Engineer: The binder covers a surface of strands and loops on the DUF3221 domain-containing protein from Paenibacillus lentus.

The target sequence is MILVVKNHVTDLKNKSIEKIIEEADPNAIWITTDRATYDSILIGDHVKIKDIGTVLQSYPGQTKGKVTKME

The starting minibinder is DVEVKSLKEVLKIIEEFKRRKDIEVLAADLDVIEKKDGIIRAILTIIYEENGRERVRKFELTLSKDEYMKLWNAALKVANVVYLKDMYVAVKQ

Structure prediction before any mutation:
């Protein structure tokens, strides 16, 4: 799974997962994607999401989807 | 121009866009412009095609967090692309 956030959260490598989720509120979602995509993307990558399934009513949200690196 | 609307009004508009054969929703973007005291002020941008012409509508809403999540879920179900910019990978597990 990967956590994707809409707003910029700084200093990702020095923050706990809990802190990152708190700072991104309400714009964080856990996405389950395929292994090839998971292996190809890096923390800090700018991405777009499509073909998503049902999003669970939680924070962070949880869904399956396709993630594509932008740039 | 930004249209100020309630959640109920915008959800009704989204359902109309989903039902109309002459409309294809190309993208949606939901942007938080202010968050204070449990209240979220947000702008929903919908980019759609109507009769072969690209059009954009923007709605400003004042929402609780629960209402924001309802709006986000509604937008995610109607658009071909969930969000076009300012999303990035924060954690891998």
């Amino acid at each position: 799974m990967i956590l994707v956030v809409k707003n910029h959260v700084t200093d990702l490598k020095n923050k706990s997962i809990e802190k990152i989720i708190e700072e991104a509120d309400p714009n964080a979602i856990w996405i389950t994607t395929d292994r090839a995509t998971y292996d190809s993307i890096l923390i800090g990558d700018h991405v777009k999401i499509k073909d998503i399934g049902t999003v669970l009513q939680s924070y962070p949200g949880q869904t399956k989807g396709k993630v594509t690196k932008m740039e | 121009d930004v249209e100020v609307k309630s959640l109920k009004e915008v959800l009704k508009i989204i359902e109309e866009f989903k039902r109309r054969k002459d409309i294809e929703v190309l993208a949606a973007d939901l942007d938080v412009i202010e968050k204070k005291d449990g209240i979220i002020r947000a702008i929903l941008t919908i980019i759609y095609e109507e009769n072969g012409r690209e059009r954009v509508r923007k709605f400003e809403l004042t929402l609780s967090k629960d209402e924001y999540m309802k709006l986000w879920n509604a937008a995610l179900k109607v658009a071909n692309v969930v969000y076009l910019k300012d999303m990035y990978v924060a954690v891998k597990q």

How do they meet?

Analyst: The binder's second helix lies against target Pro26, Ile29, Ile52 and Val55, while its last strand and tail make backbone hydrogen bonds around target Leu3, Val5 and Val47. All structures and binding outcomes here are computational estimates, and none has been measured.

Engineer: The first trial makes the binder replacements Asn73Trp and Met87Arg. Asn73, on that helix, touches target Val55; Met87, in a loop, contacts target Val4, Lys6, Val47 and Ile49. What happens?

Analyst: The modelled interface improves, making this the baseline. Trp73 adds target Gln57, and Arg87 bonds to the backbone of target Asn7, despite the nearby positive Lys6. The strand pairing shifts: binder Tyr88 now pairs with target Val47, and binder Val89 with target Val5. Either replacement could be responsible.

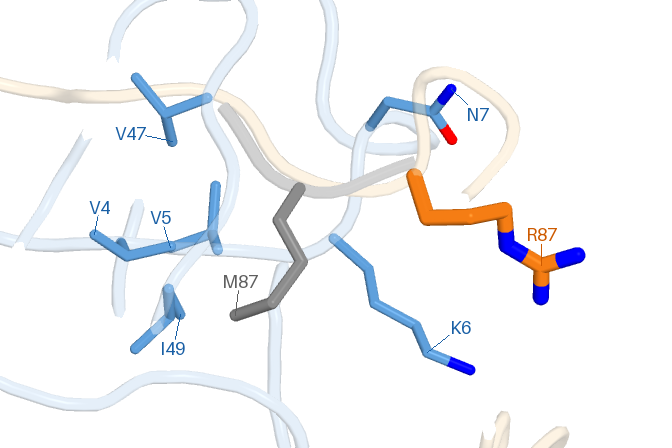
Met87Arg, with the old side chain gray, the new one orange, and target residues including Val4, Lys6 and Asn7 blue. Throughout, dashed lines are the polar contacts of just the one model drawn; some don't hold up in repeat predictions, and the text doesn't count them.

Engineer: What about Lys65Leu with Leu76Ile, on the same helix? Lys65 forms a salt bridge with target Asp25, and Leu76 rests on target Ile49 and Ile52.

Analyst: The pair is predicted to bind far worse, with no reliable placement. Losing the salt bridge may matter, as may putting a beta-branched residue in a helix.

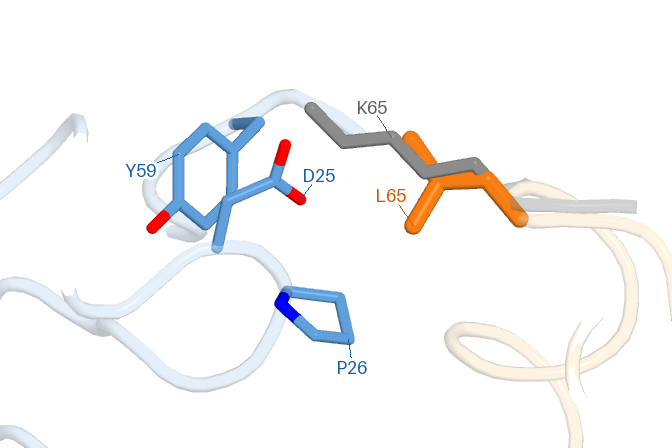
Lys65Leu beside target Asp25, Pro26 and Tyr59.

Engineer: And Val89Asn with Lys92Phe? Val89 touches target Asn7, Leu12 and His46; Lys92, in the tail, bonds to the backbone of target Tyr38 and Ile41.

Analyst: The modelled interface deteriorates sharply. Asn89 bonds to target His46, and Phe92 trades its hydrogen bonds for wider hydrophobic contact. Those lost bonds, or a polar group beside target Leu12, could be the cost.

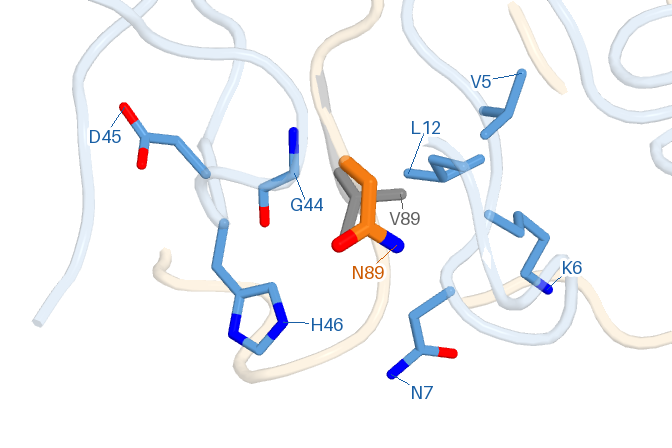
Val89Asn near target Asn7, Leu12 and His46.

Engineer: Binder loop residue Asp86 touches target His46 and bonds through its backbone to target Asn7. What does Asp86Gly do?

Analyst: Predicted binding is about the same, so Asp86 stays. Glycine keeps the backbone bond, suggesting that the side chain contributes little.

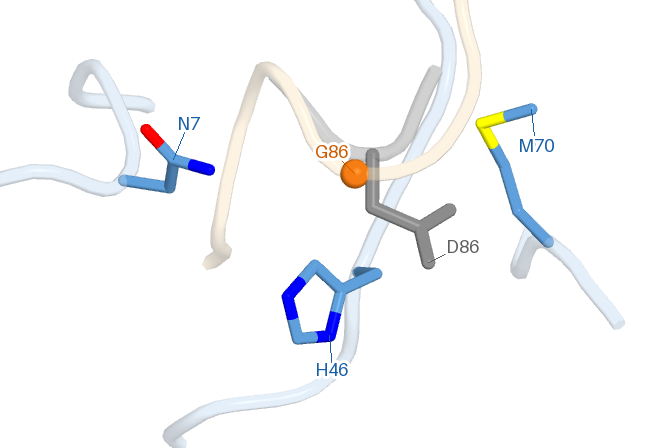
Asp86Gly with target Asn7, His46 and Met70.

Engineer: How about Trp73Gln with Arg87Gln? Trp73 covers target Val55 and Gln57, and Arg87 pairs with target Asn7.

Analyst: They are predicted to destabilize the complex greatly, leaving its arrangement uncertain. Losing the aromatic surface may outweigh any relief of charge repulsion.

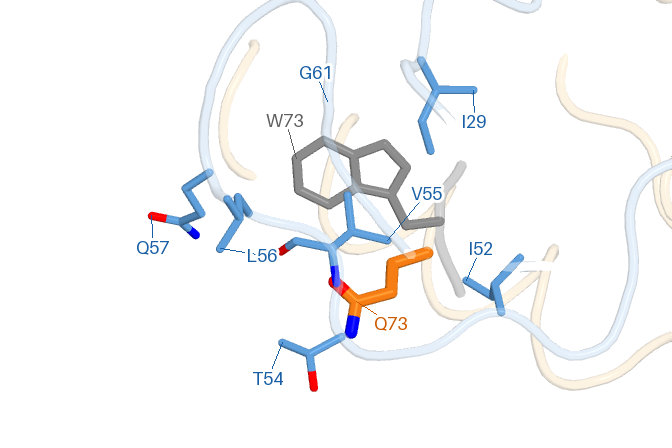
Trp73Gln near target Ile29, Val55 and Gln57.

Engineer: What of Lys65Tyr alone, replacing the salt bridge partner of target Asp25?

Analyst: It is predicted to bind much worse. Tyr65 hydrogen-bonds to Asp25, and binder Ile40 and Met69 lose target Pro26 and Tyr59, respectively. A neutral bond seems a poor substitute for the charge pair.

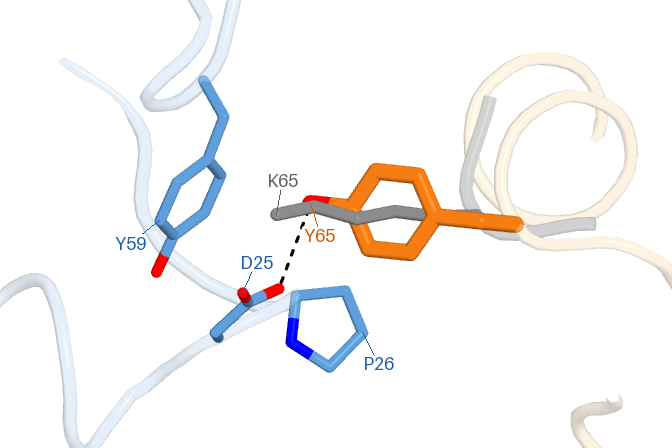
Lys65Tyr with target Asp25, Pro26 and Tyr59.

Engineer: And Leu30Tyr with Tyr68Trp? Leu30, in the first strand, bonds through its backbone to target Lys6; helical Tyr68 lies on target Pro26 and bonds to Asn27.

Analyst: The modelled interface deteriorates badly, and no dependable pose emerges. Perhaps one or both larger rings cannot fit.

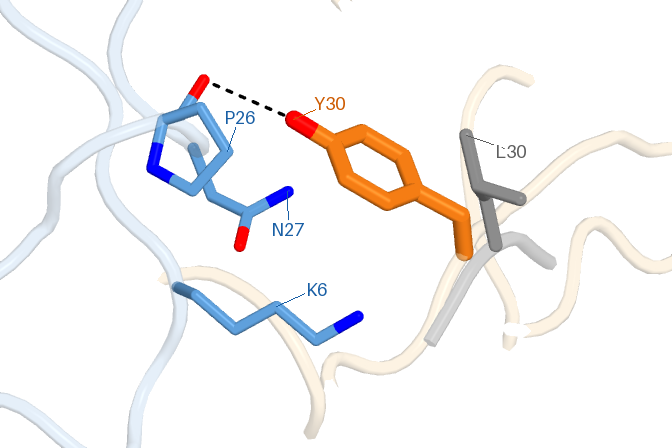
Leu30Tyr near target Lys6, Pro26 and Asn27.

Engineer: What about Tyr88His with Lys92Met? Tyr88 lies against target Val4 and Lys6, while Lys92 bonds to target Tyr38 and Ile41.

Analyst: Predicted binding is far worse, and the new contacts are uncertain. Histidine offers less packing surface and methionine cannot donate lysine's hydrogen bonds, so either might contribute.

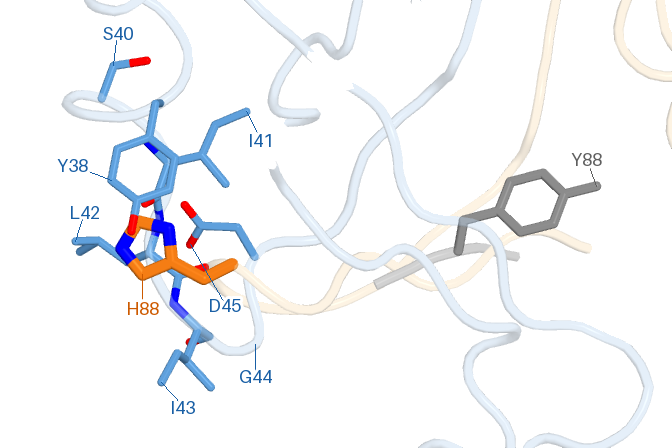
Tyr88His, with the variant overlaid on the earlier design's pose, showing target Tyr38, Ile41 and Ile43.

Engineer: Tyr68Phe removes the hydroxyl from the ring that meets target Pro26 and Asn27. Does that matter?

Analyst: The modelled interface holds about level, and the baseline keeps tyrosine. Phe68 touches both residues without the hydrogen bond, so the ring probably does most of the work.

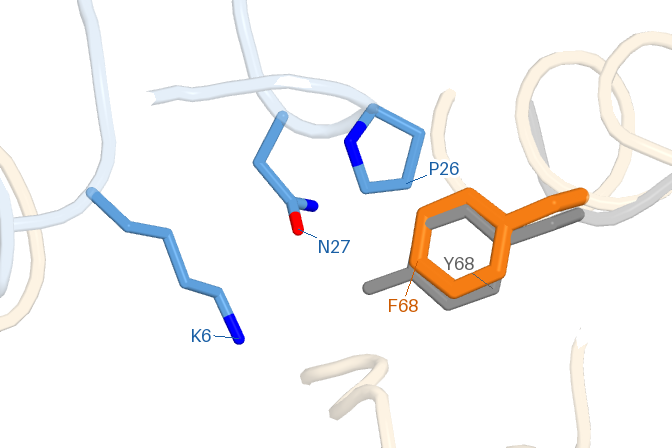
Tyr68Phe beside target Pro26 and Asn27.

Engineer: And Val81Gly, in a binder loop that only grazes target Lys48?

Analyst: It is predicted to stabilize the complex and joins the baseline. Gly81 makes a backbone hydrogen bond with target Ile49, while binder Asn80 reaches target Lys50 and Asp51. Glycine's flexibility and small size probably let the loop settle against the target strand.

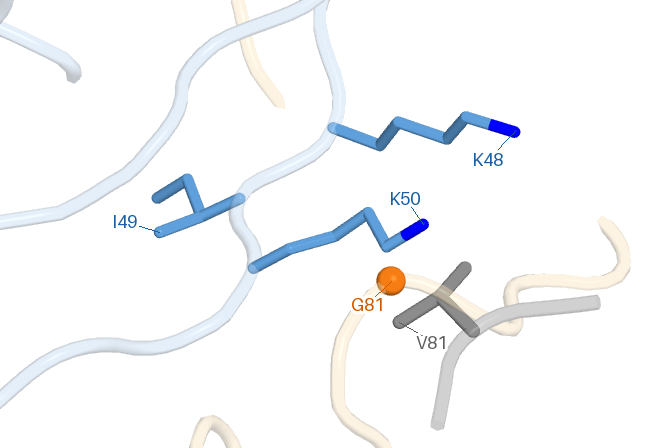
Val81Gly alongside target Lys48, Ile49 and Lys50.

Engineer: How do Lys65Arg and Trp72Met fare? Lys65 pairs with target Asp25, and helical Trp72 spans target Asn27, Ala28 and Ile29.

Analyst: Together they are predicted to bind worse. Arg65 preserves the salt bridge, but Met72 touches only Ile29, and binder Trp73 changes partners. The lost ring is a plausible cause, though it is not isolated.

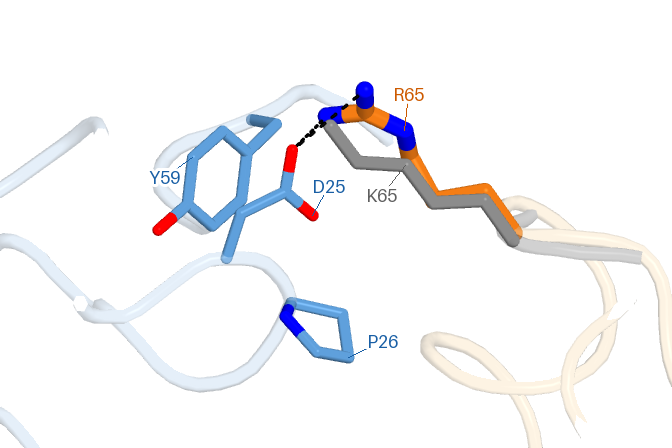
Lys65Arg near target Asp25 and Tyr59.

Engineer: Binder Asp86 now touches target His46 and Met70. What about Asp86Met?

Analyst: The modelled interface deteriorates greatly. Met86 moves onto target Val4, Val47 and Ile49, and binder Asn80, Tyr83 and Val89 lose contacts. Since glycine is tolerated here, the hydrophobic side chain probably pulls the loop out of place.

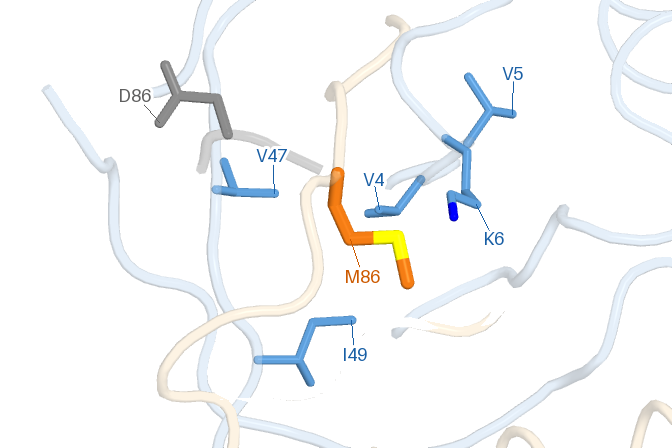
Asp86Met, with the old binder overlaid on the new pose, near target Val4, Val47 and Ile49.

Engineer: And Tyr88Arg with Val89Ala? The old backbones pair with target Val47 and Val5, respectively.

Analyst: This trial is predicted to destabilize the complex severely. Arg88 pairs with target Val5, and Ala89 with target Gly44 and Asp45, as in the starting arrangement. The original side chains may help hold the shifted pairing.

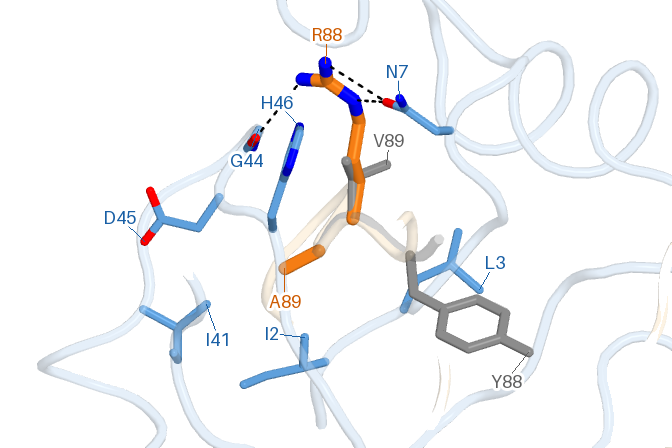
Val89Ala and Tyr88Arg with target Asn7, Gly44, Asp45 and His46.

Engineer: What does Trp73Tyr do where tryptophan meets target Val55, Gln57 and Gly61?

Analyst: Predicted binding hardly changes, and Trp73 stays. Tyr73 touches target Ile29, Val55 and Gln57 and bonds to the backbone of Ser58 and Gly61. Either aromatic ring appears to serve.

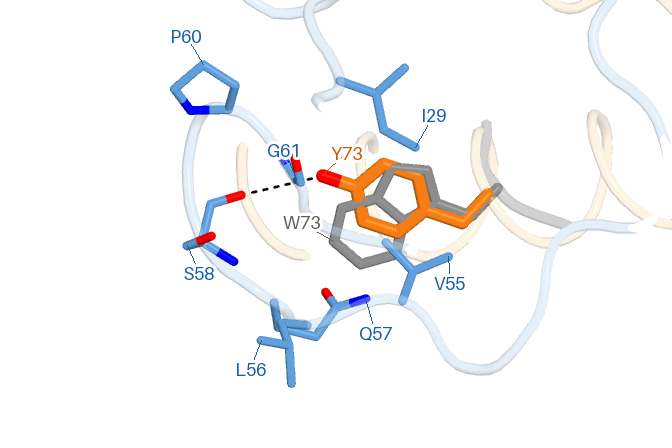
Trp73Tyr among target Val55, Gln57, Ser58 and Gly61.

Engineer: How about Val89Thr with Gln93Met? Val89 contacts target Asn7, Leu12, Asp45 and His46, and terminal Gln93 touches target Trp30.

Analyst: The modelled interface deteriorates. Thr89 keeps its backbone bond but rests only on target Gly44, while Met93 moves to target Ile17. Lost valine packing may explain it, although Met93 could contribute.

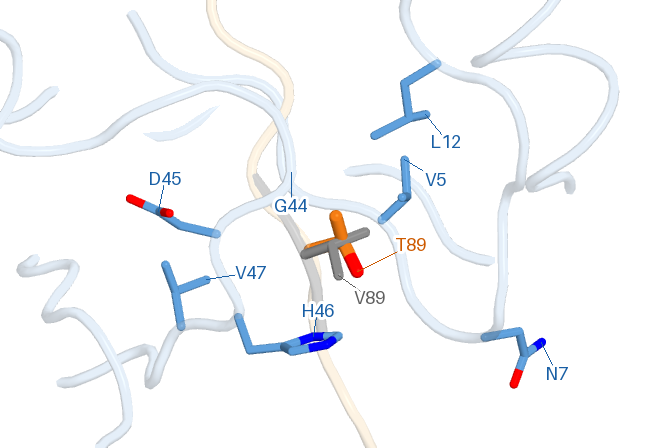
Val89Thr near target Val5, Leu12 and Gly44.

Engineer: And Leu76Phe with Ala90Gln? Leu76 touches target Ile52; Ala90, in the last strand, sits against target Val47 and pairs with Gly44 and Asp45.

Analyst: They are predicted to bind far worse, with no trustworthy pose. Both add bulk, so crowding is possible.

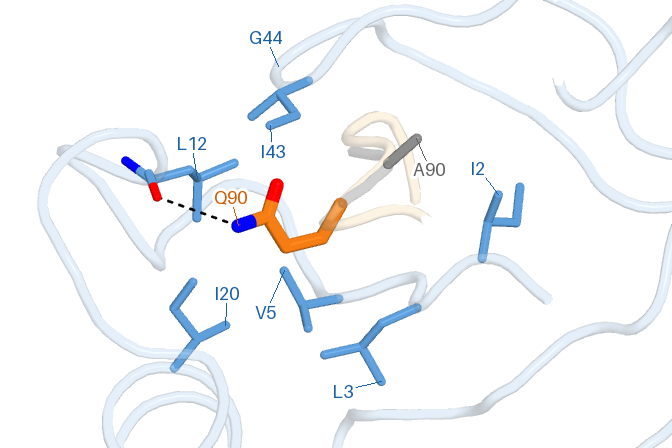
Ala90Gln among target Leu3, Val5, Ile43 and Gly44.

Engineer: Binder Arg87 pairs with target Asn7 and sits near the like charge of Lys6. What does Arg87Tyr do?

Analyst: It is predicted to destabilize the complex. Tyr87 takes over target Val4, Lys6 and Val47, displacing binder Tyr88. The starting methionine sits there too, so arginine may help by staying out of that largely hydrophobic site.

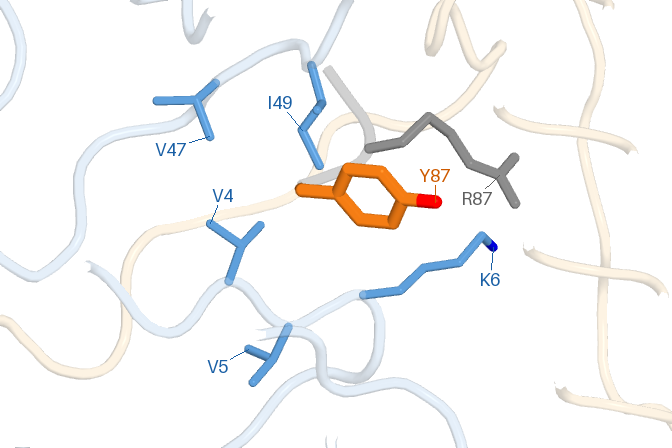
Arg87Tyr, with the old binder overlaid on the new pose, beside target Val4, Lys6 and Val47.

Engineer: What about Lys35Arg with Leu84Asp? Lys35, in the first strand, bonds to the backbone of target Asp25; loop residue Leu84 has no lasting target contact.

Analyst: The pair is predicted to bind better and enters the baseline. Arg35 keeps that bond and adds a salt bridge to Asp25, while Asp84 only brushes target Lys48 and Met70. Binder Asp86 also gains a hydrogen bond to target His46. The salt bridge may help, but the two replacements cannot be separated.

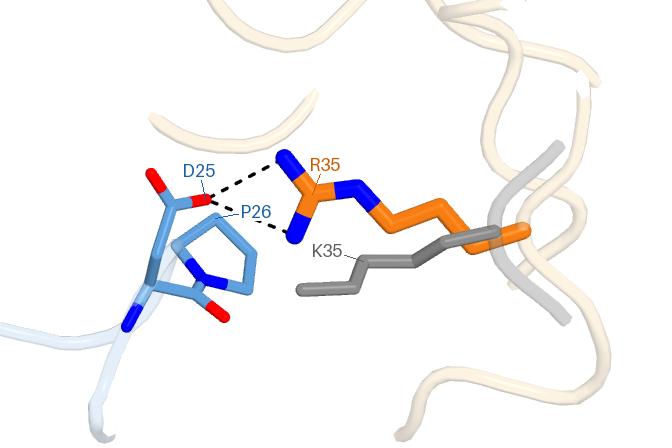
Lys35Arg beside target Asp25 and Pro26.

Engineer: Which design is best overall?

Analyst: The one carrying Lys35Arg, Asn73Trp, Val81Gly, Leu84Asp and Met87Arg. It is predicted to bind far better than the start, with a confidently modelled interface.

Its sequence is DVEVKSLKEVLKIIEEFKRRKDIEVLAADLDVIERKDGIIRAILTIIYEENGRERVRKFELTLSKDEYMKLWWAALKVANGVYDKDRYVAVKQ

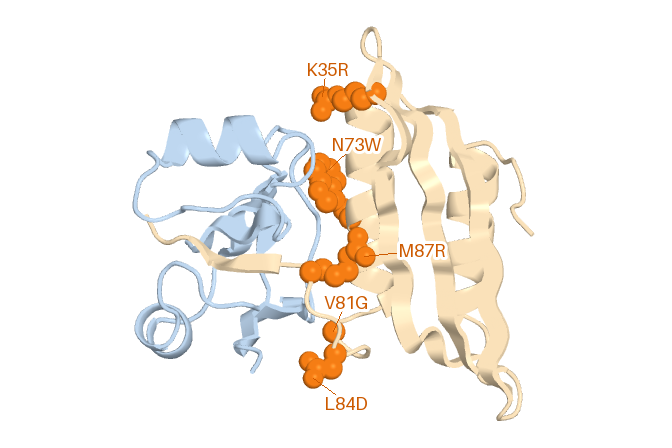
The whole final complex, with the target pale blue, the binder pale orange and side chains that differ from the start as orange spheres.

Engineer: What does this target want from a binder?

Analyst: The predictions favor positive side chains at binder positions 35 and 65, facing target Asp25. Along the helix, they favor tyrosine or phenylalanine at 68, tryptophan at 72, tryptophan or tyrosine at 73, and leucine at 76. Binder Gly81 and the stretch from Arg87 to Lys92 supply hydrogen bonds to the target's backbone, with aromatic Tyr88, nonpolar Val89 and small Ala90 providing packing. Several of these preferences rest only on paired replacements.

The predictions argue against neutral residues at 65 and hydrophobic ones at 86 or 87 that rearrange the loop, and more tentatively against polar residues at 89 or extra bulk at 30, 68, 76 and 90.